# Substitutions in a minibinder against a bacterial DUF1488 domain-containing protein

The binder covers a surface of this DUF1488 domain-containing protein made up of an exposed loop, the strand that follows it, and a second loop near the C-terminus. All structures and outcomes here are computational predictions, and none has been checked by experiment.

Target sequence: MKFNDVVVNREHRFSIGVEEDSGRYYVSIPVNNGLVDYEEYYEIDRAAFERYRLQPELALDLVMRARRRDADELLIVKPGTRRGEPI

Starting binder, 77 residues: SNIDIGYPTHSDMEELVRAMRENRERLERLAREHGILDLFRELLEVLEDLVETGVPPIRPEPHVLELLRIIQAVRNQ

Predicted complex (target, then binder):
Amino acid sequence: MKFNDVVVNREHRFSIGVEEDSGRYYVSIPVNNGLVDYEEYYEIDRAAFERYRLQPELALDLVMRARRRDADELLIVKPGTRRGEPI
Amino acid sequence: SNIDIGYPTHSDMEELVRAMRENRERLERLAREHGILDLFRELLEVLEDLVETGVPPIRPEPHVLELLRIIQAVRNQ
């Protein structure tokens, strides 16, 4: 897998991008598991990607769901044993 | 695409995991002597998961950085 951020929203700590090997689009959030920071990637469709790319604040509803662990069905990468908490 | 702020590349992470696996018995003995065996095992599991994904930048906690230095020292032997 190769994740390429297209937009980085530093204020709200999320990114929007494309996973290059599959062509899947994502919103990602940083998490910390007590050892390292890393990213969780949530799949979105092309229409959402284009909307969020042009107006990133529209992704905030998904970002807040992701922080509550209410969007796990969209995870491109399954959580490991030591899953991080949202930063 | 965004530019990493100086964190390891995916290739660096693969080499780190390989070094941990190839030197596991020695590293676990050193980790046990330093009272950090559980930290070593947890770190290996996390890094293996991150290598699988081709993960973006890792920012290790300060106590993890010391363990990473030990791993690099053993790798260079």

In the starting design, the binder's second helix lies against target L35, Y38, V77, T81 and R82. The binder loop that follows forms backbone hydrogen bonds with target L35 and D37, and the third helix also meets L35. Each variant is made from the running best and compared with it.

## 1. L43A

L43A is predicted to be harmful. Binder L43, in the second helix, only grazes target L35, yet with alanine the binder cannot be placed reliably on the target. So light a contact hardly explains the loss, and the leucine may also support the binder's own fold. The starting design remains the running best.

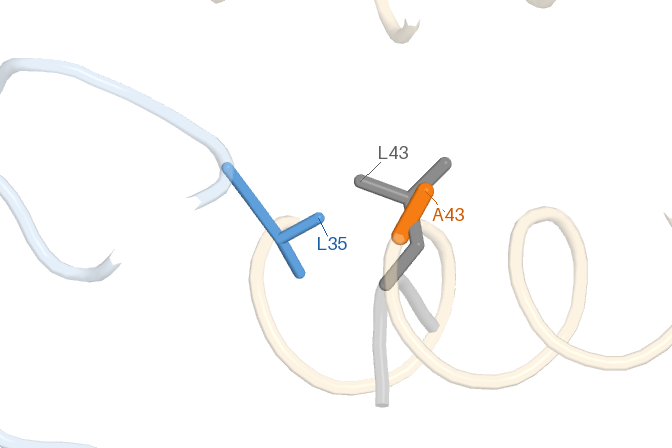
L43A beside target L35, with the old side chain in gray, the new one in orange and target residues in blue. These views use one predicted model apiece and draw its polar contacts as dashes; the description keeps to bonds found in a majority of the models.

## 2. E42P

E42P is predicted to improve binding greatly. Binder E42, in the second helix, forms a salt bridge with target R82, whereas proline only brushes L35 and R82. Elsewhere, binder V46 gains packing on target L35, and binder D49 settles against target G80 and hydrogen-bonds to the T81 backbone. Binder T53 and R59 stop packing on target V77 and D37, respectively.

Proline often distorts a helix, and here it may seat the following turns more favorably. E42P is carried forward.

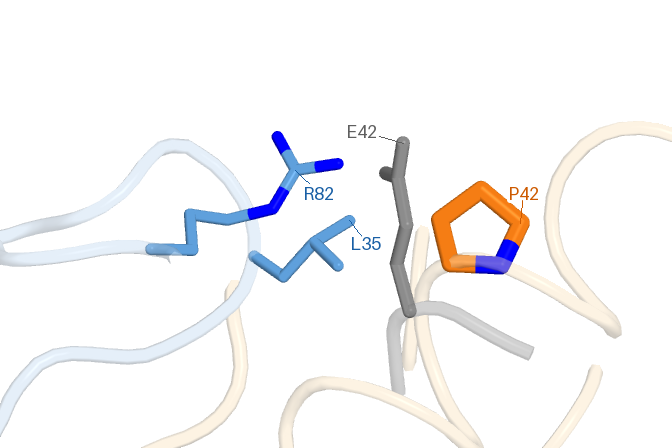
E42P with target L35 and R82.

## 3. P60A

The predicted effect of P60A is negative. Both side chains at this binder loop position make only glancing contact with target L35 and V36. Binder T53 regains target V77, while binder V55 loses target Y38. The proline ring may therefore matter mainly by restricting the loop's shape, and it is retained.

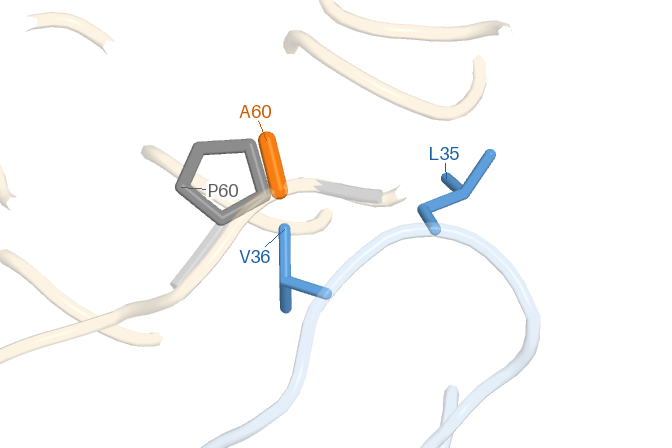
P60A near target L35 and V36.

## 4. V55M/E61T

V55M/E61T is predicted to impair binding severely. In the binder loop, V55 rests against target Y38 and V77, but the longer methionine finds no stable partner. Binder T61 keeps the backbone pairing and packing with target L35 and adds a hydrogen bond to its backbone, while losing the glutamate's bond to target N32. Either substitution could be responsible, and neither is kept.

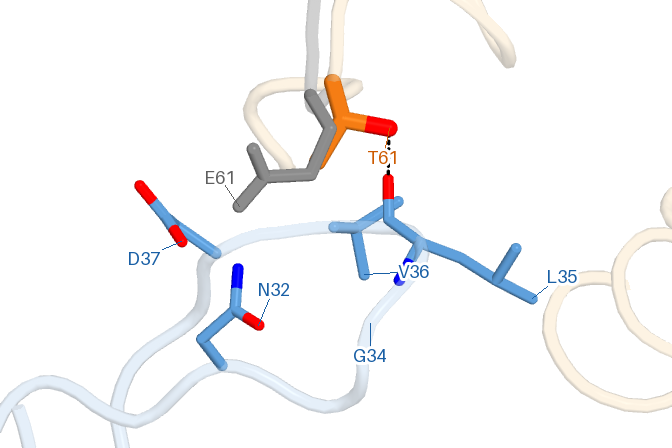
E61T with target N32, G34, L35, V36 and D37.

## 5. P42E/E61R

Together, P42E/E61R are predicted to be very harmful. Binder P42 lies lightly against target L35 and R82, and binder E61 bonds to target N32 and L35. Arginine might seem a better neighbor for the acidic target D37, but the variant has no dependable binding arrangement. Because it also undoes E42P, the arginine cannot be judged separately.

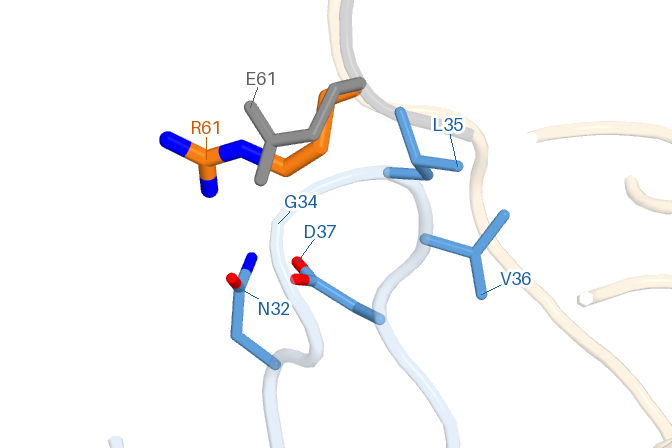
E61R beside target N32 and G34 through D37.

## 6. R59M

R59M has a strongly negative predicted effect. Either residue at this binder loop position makes the backbone hydrogen bond with target D37, though binder D49 loses a hydrogen bond to target T81. The local contacts do not explain the drop. Arginine's positive charge may complement the acidic target strand even without a direct salt bridge.

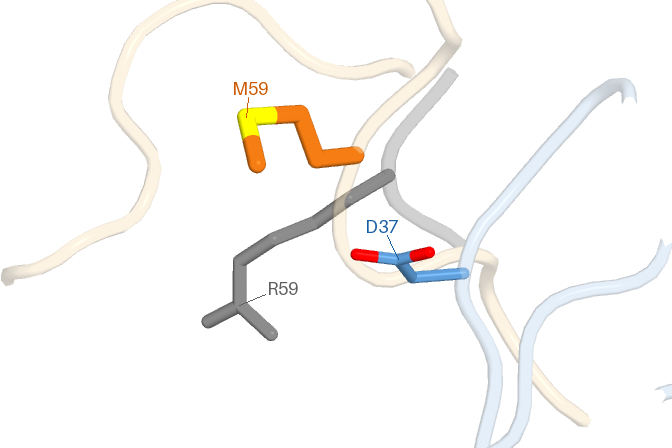
R59M next to target D37.

## 7. T53W/V55W

T53W/V55W is predicted to impair binding. At the end of the binder's second helix, W53 turns threonine's faint contacts into packing along target V77, K78, P79 and G80. Binder W55, however, loses valine's hold on target Y38 and V77. Binder H63 gains a hydrogen bond to the target G34 backbone, and binder V46 leaves target L35. The losses appear to outweigh the added surface, although the two tryptophans are not tested separately.

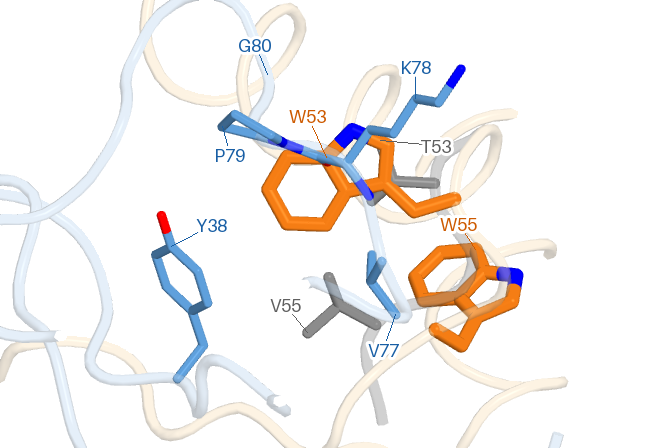
T53W/V55W with target Y38 and V77 through G80.

## 8. E61W

E61W is predicted to be highly harmful. Binder E61 hydrogen-bonds to target N32 and pairs with the L35 backbone, while the tryptophan variant yields no trustworthy complex. A bulky, rigid ring may not fit where the two backbones come so close. The running best still carries E42P alone.

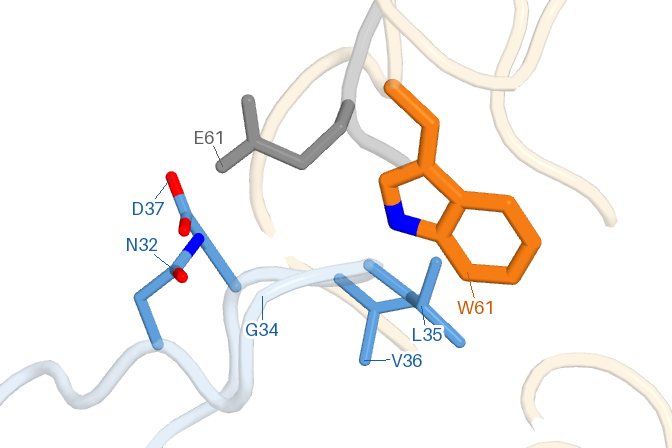
E61W among target N32, G34, L35, V36 and D37.

## 9. E61M/H63Y

E61M/H63Y is predicted to be helpful. Binder M61 gives up the hydrogen bond to target N32 but preserves the backbone pairing and packing with L35. It also packs against target D37, where glutamate places a like charge. In the third helix, binder Y63 hydrogen-bonds to the backbone of target G34, which histidine only skims. Binder V46 gains contact with target V36, and binder D49 bonds to the target R82 backbone.

Relief of charge repulsion and the new hydrogen bonds are both plausible causes, so neither substitution gets sole credit. Both join E42P in the running best.

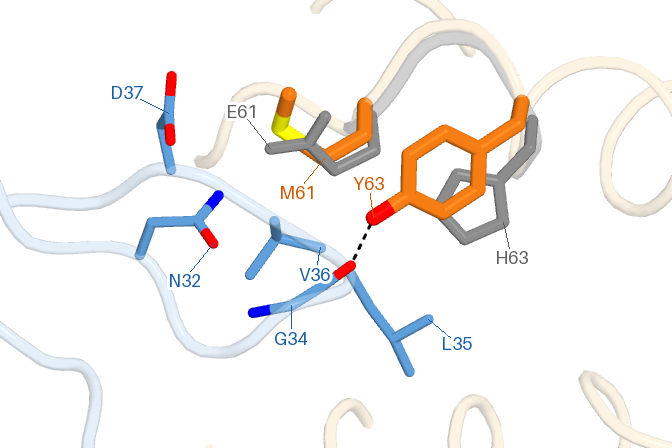
E61M/H63Y with target N32 and G34 through D37.

## 10. P42E

The reversion P42E is predicted to impair binding sharply. Binder P42 has little contact with target L35 and R82, yet restoring glutamate leaves the binder without a reliable placement. This suggests that, in this sequence, proline acts through the conformation of the helix. P42 stays.

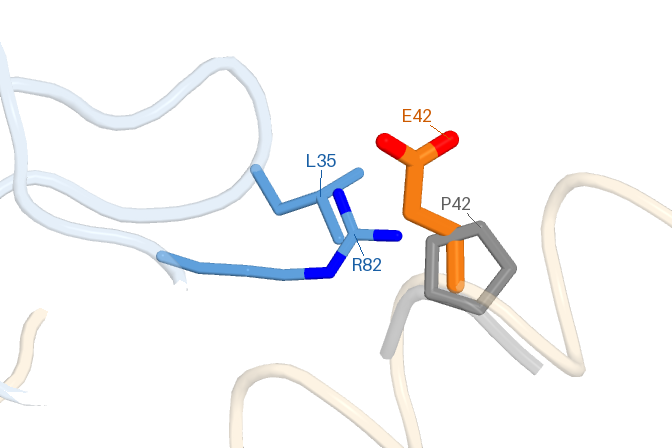
P42E near target L35 and R82, with the variant laid onto the earlier design's pose.

## 11. I58F

For I58F, the predicted effect is strongly negative. Binder I58, in the loop, nestles against target V36 and Y38. Phenylalanine retains only V36, and binder P56 loses its packing on target Y41. The aromatic ring may displace the neighboring loop, which suggests that hydrophobicity alone is not enough here.

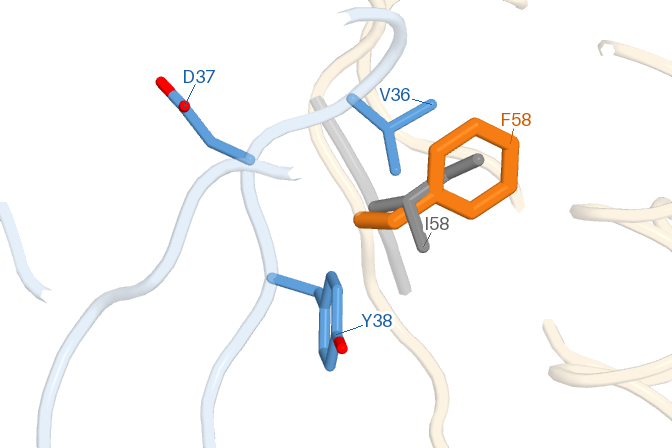
I58F against target V36, D37 and Y38.

## 12. I58N

I58N is predicted to be very harmful. A polar amide replaces the binder side chain that covers target V36 and Y38, and no convincing complex emerges. Taken with I58F, this points to a site that needs both the nonpolar character and the compact shape of isoleucine, which is retained.

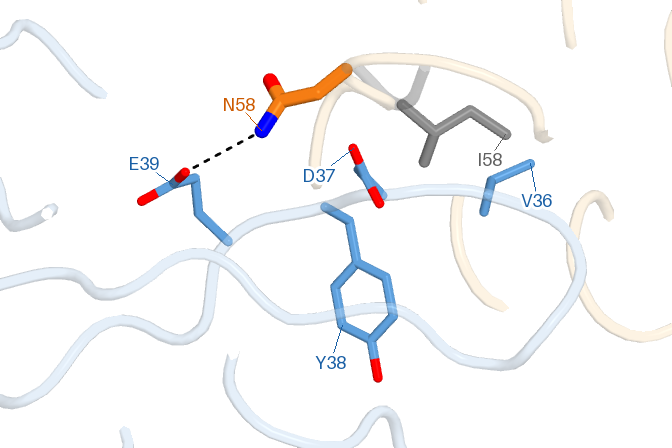
I58N with target V36, D37, Y38 and E39.

## 13. P57G

P57G is predicted to improve binding by a large margin. Binder P57, in the loop, has no lasting target contact, and glycine only just reaches target Y38. Other changes appear in the second helix, where binder L43 now packs against target L35 and binder E45 against target R82, while binder V46 loses target V36.

Glycine permits backbone angles that proline forbids, which may let the loop and helix fit the target together. P57G is carried forward.

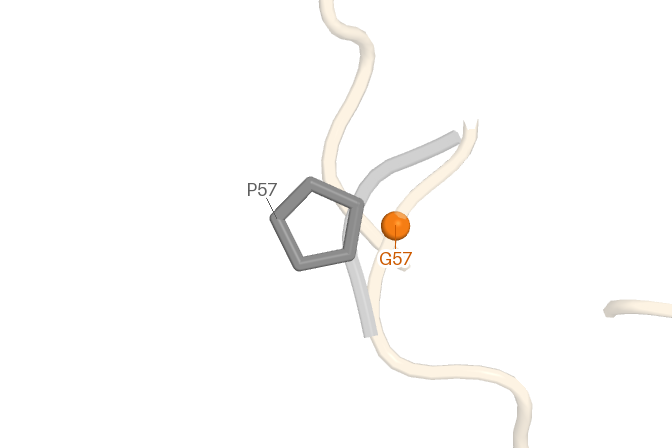
P57G, with no target residue close enough to be drawn.

## 14. E45Q

E45Q is predicted to be harmless, with no clear benefit. Binder E45, in the second helix, packs against target R82 and forms a salt bridge with it. Glutamine keeps the packing and offers a hydrogen bond instead, so a neutral polar partner of similar length appears sufficient. The running best keeps E45.

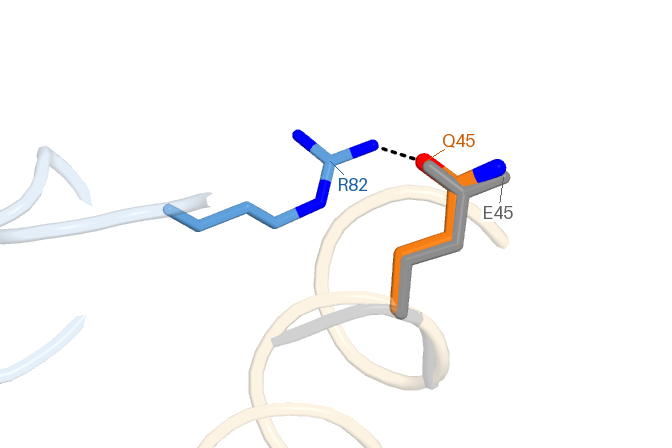
E45Q beside target R82.

## 15. P56F/V64L

P56F/V64L has a large negative predicted effect. Binder P56 sits on target F3 and Y41, whereas phenylalanine shifts to M1 and F3. In the third helix, binder L64 still meets target L35. Binder V55 gains target V77, but binder L43 loses target L35, and binder E45 loses both its packing and its salt bridge with target R82. One or both larger side chains may push the second helix out of position.

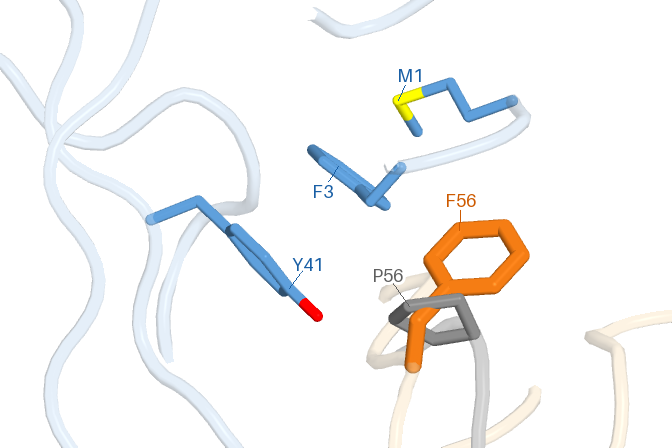
P56F with target M1, F3 and Y41.

## 16. V64W

V64W is predicted to impair binding greatly. Like valine, tryptophan packs against target L35, but binder L43 loses its contact with that leucine, while binder T53 gains one with target G80. The same L43 contact disappears in the variant containing V64L, suggesting that extra bulk at binder position 64 crowds the space around target L35.

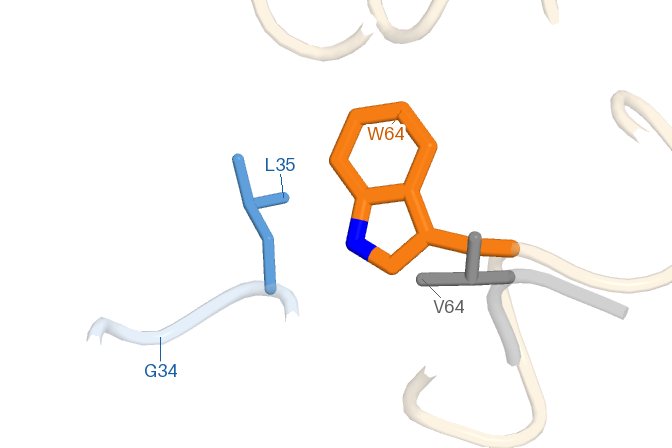
V64W near target G34 and L35.

## 17. P42E

P42E, now made in the presence of G57, is predicted to be harmless, leaving binding about the same. Where proline only grazes target L35, binder E42 packs against it and forms a salt bridge with target R82. Binder L39 gains contact with target L35 as binder V46 loses it.

This variant differs from variant 10 only by P57G, so the more flexible loop seems to remove the need for proline in the helix. With no clear gain, the running best keeps P42.

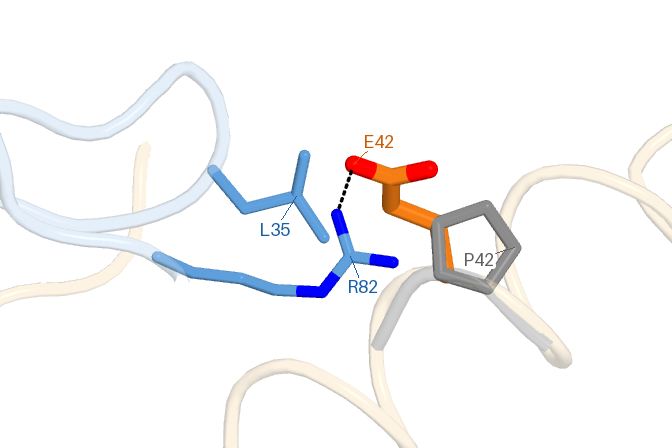
P42E with target L35 and R82.

## 18. R59F

R59F is predicted to be strongly harmful. The binder's backbone hydrogen bond with target D37 persists, so the contacts leave the result unexplained. Phenylalanine and methionine both replace a positive charge with a hydrophobic group, consistent with a role for arginine's charge or its compatibility with solvent. R59 stays.

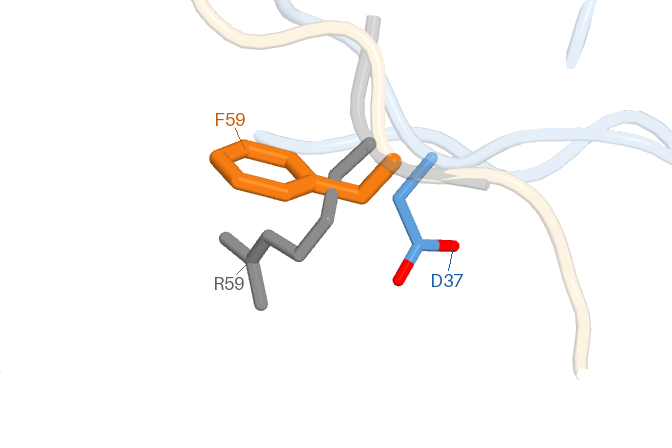
R59F next to target D37.

## The best design and what the target favors

The overall best design carries E42P/P57G/E61M/H63Y. Its interface is modelled with confidence, and it is predicted to bind far better than the starting design.

Final binder: SNIDIGYPTHSDMEELVRAMRENRERLERLAREHGILDLFRPLLEVLEDLVETGVPGIRPMPYVLELLRIIQAVRNQ

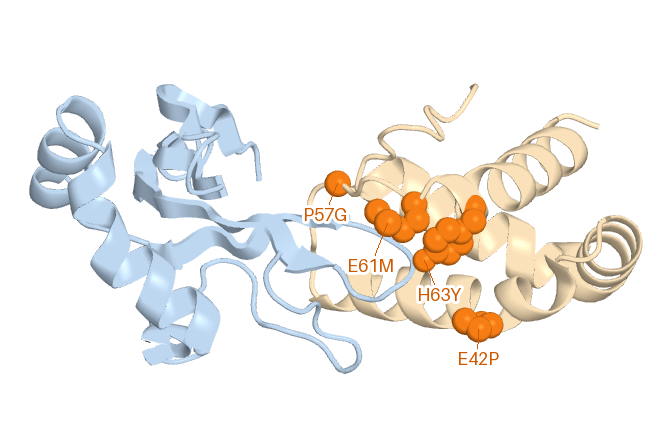
The whole final complex, with the target in pale blue, the binder in pale orange and the side chains that differ from the start as orange spheres.

The predictions favor a binder that surrounds target L35 with moderately sized hydrophobic side chains, here L43, V46, M61 and V64, while the backbones of binder R59 and M61 pair with target D37 and L35. Nonpolar contacts continue along the strand, with binder I58 on target V36, binder L50 and V55 on target Y38, and binder P56 on target F3 and Y41. The target's C-terminal loop takes polar partners: binder D49 bonds to target T81 and R82, and either glutamate or glutamine at binder position 45 suits that arginine.

Within the binder, the predictions also favor glycine at 57, arginine at 59, proline at 60, and methionine at 61 together with tyrosine at 63. Proline at 42 is strongly preferred while position 57 is proline, but glutamate serves about as well once it is glycine. They disfavor shrinking L43 to alanine, placing a polar or aromatic residue at 58, making 59 hydrophobic, and putting tryptophan at 61 or 64. Larger side chains at 55 and 56 also look unfavorable, although that evidence comes only from paired substitutions.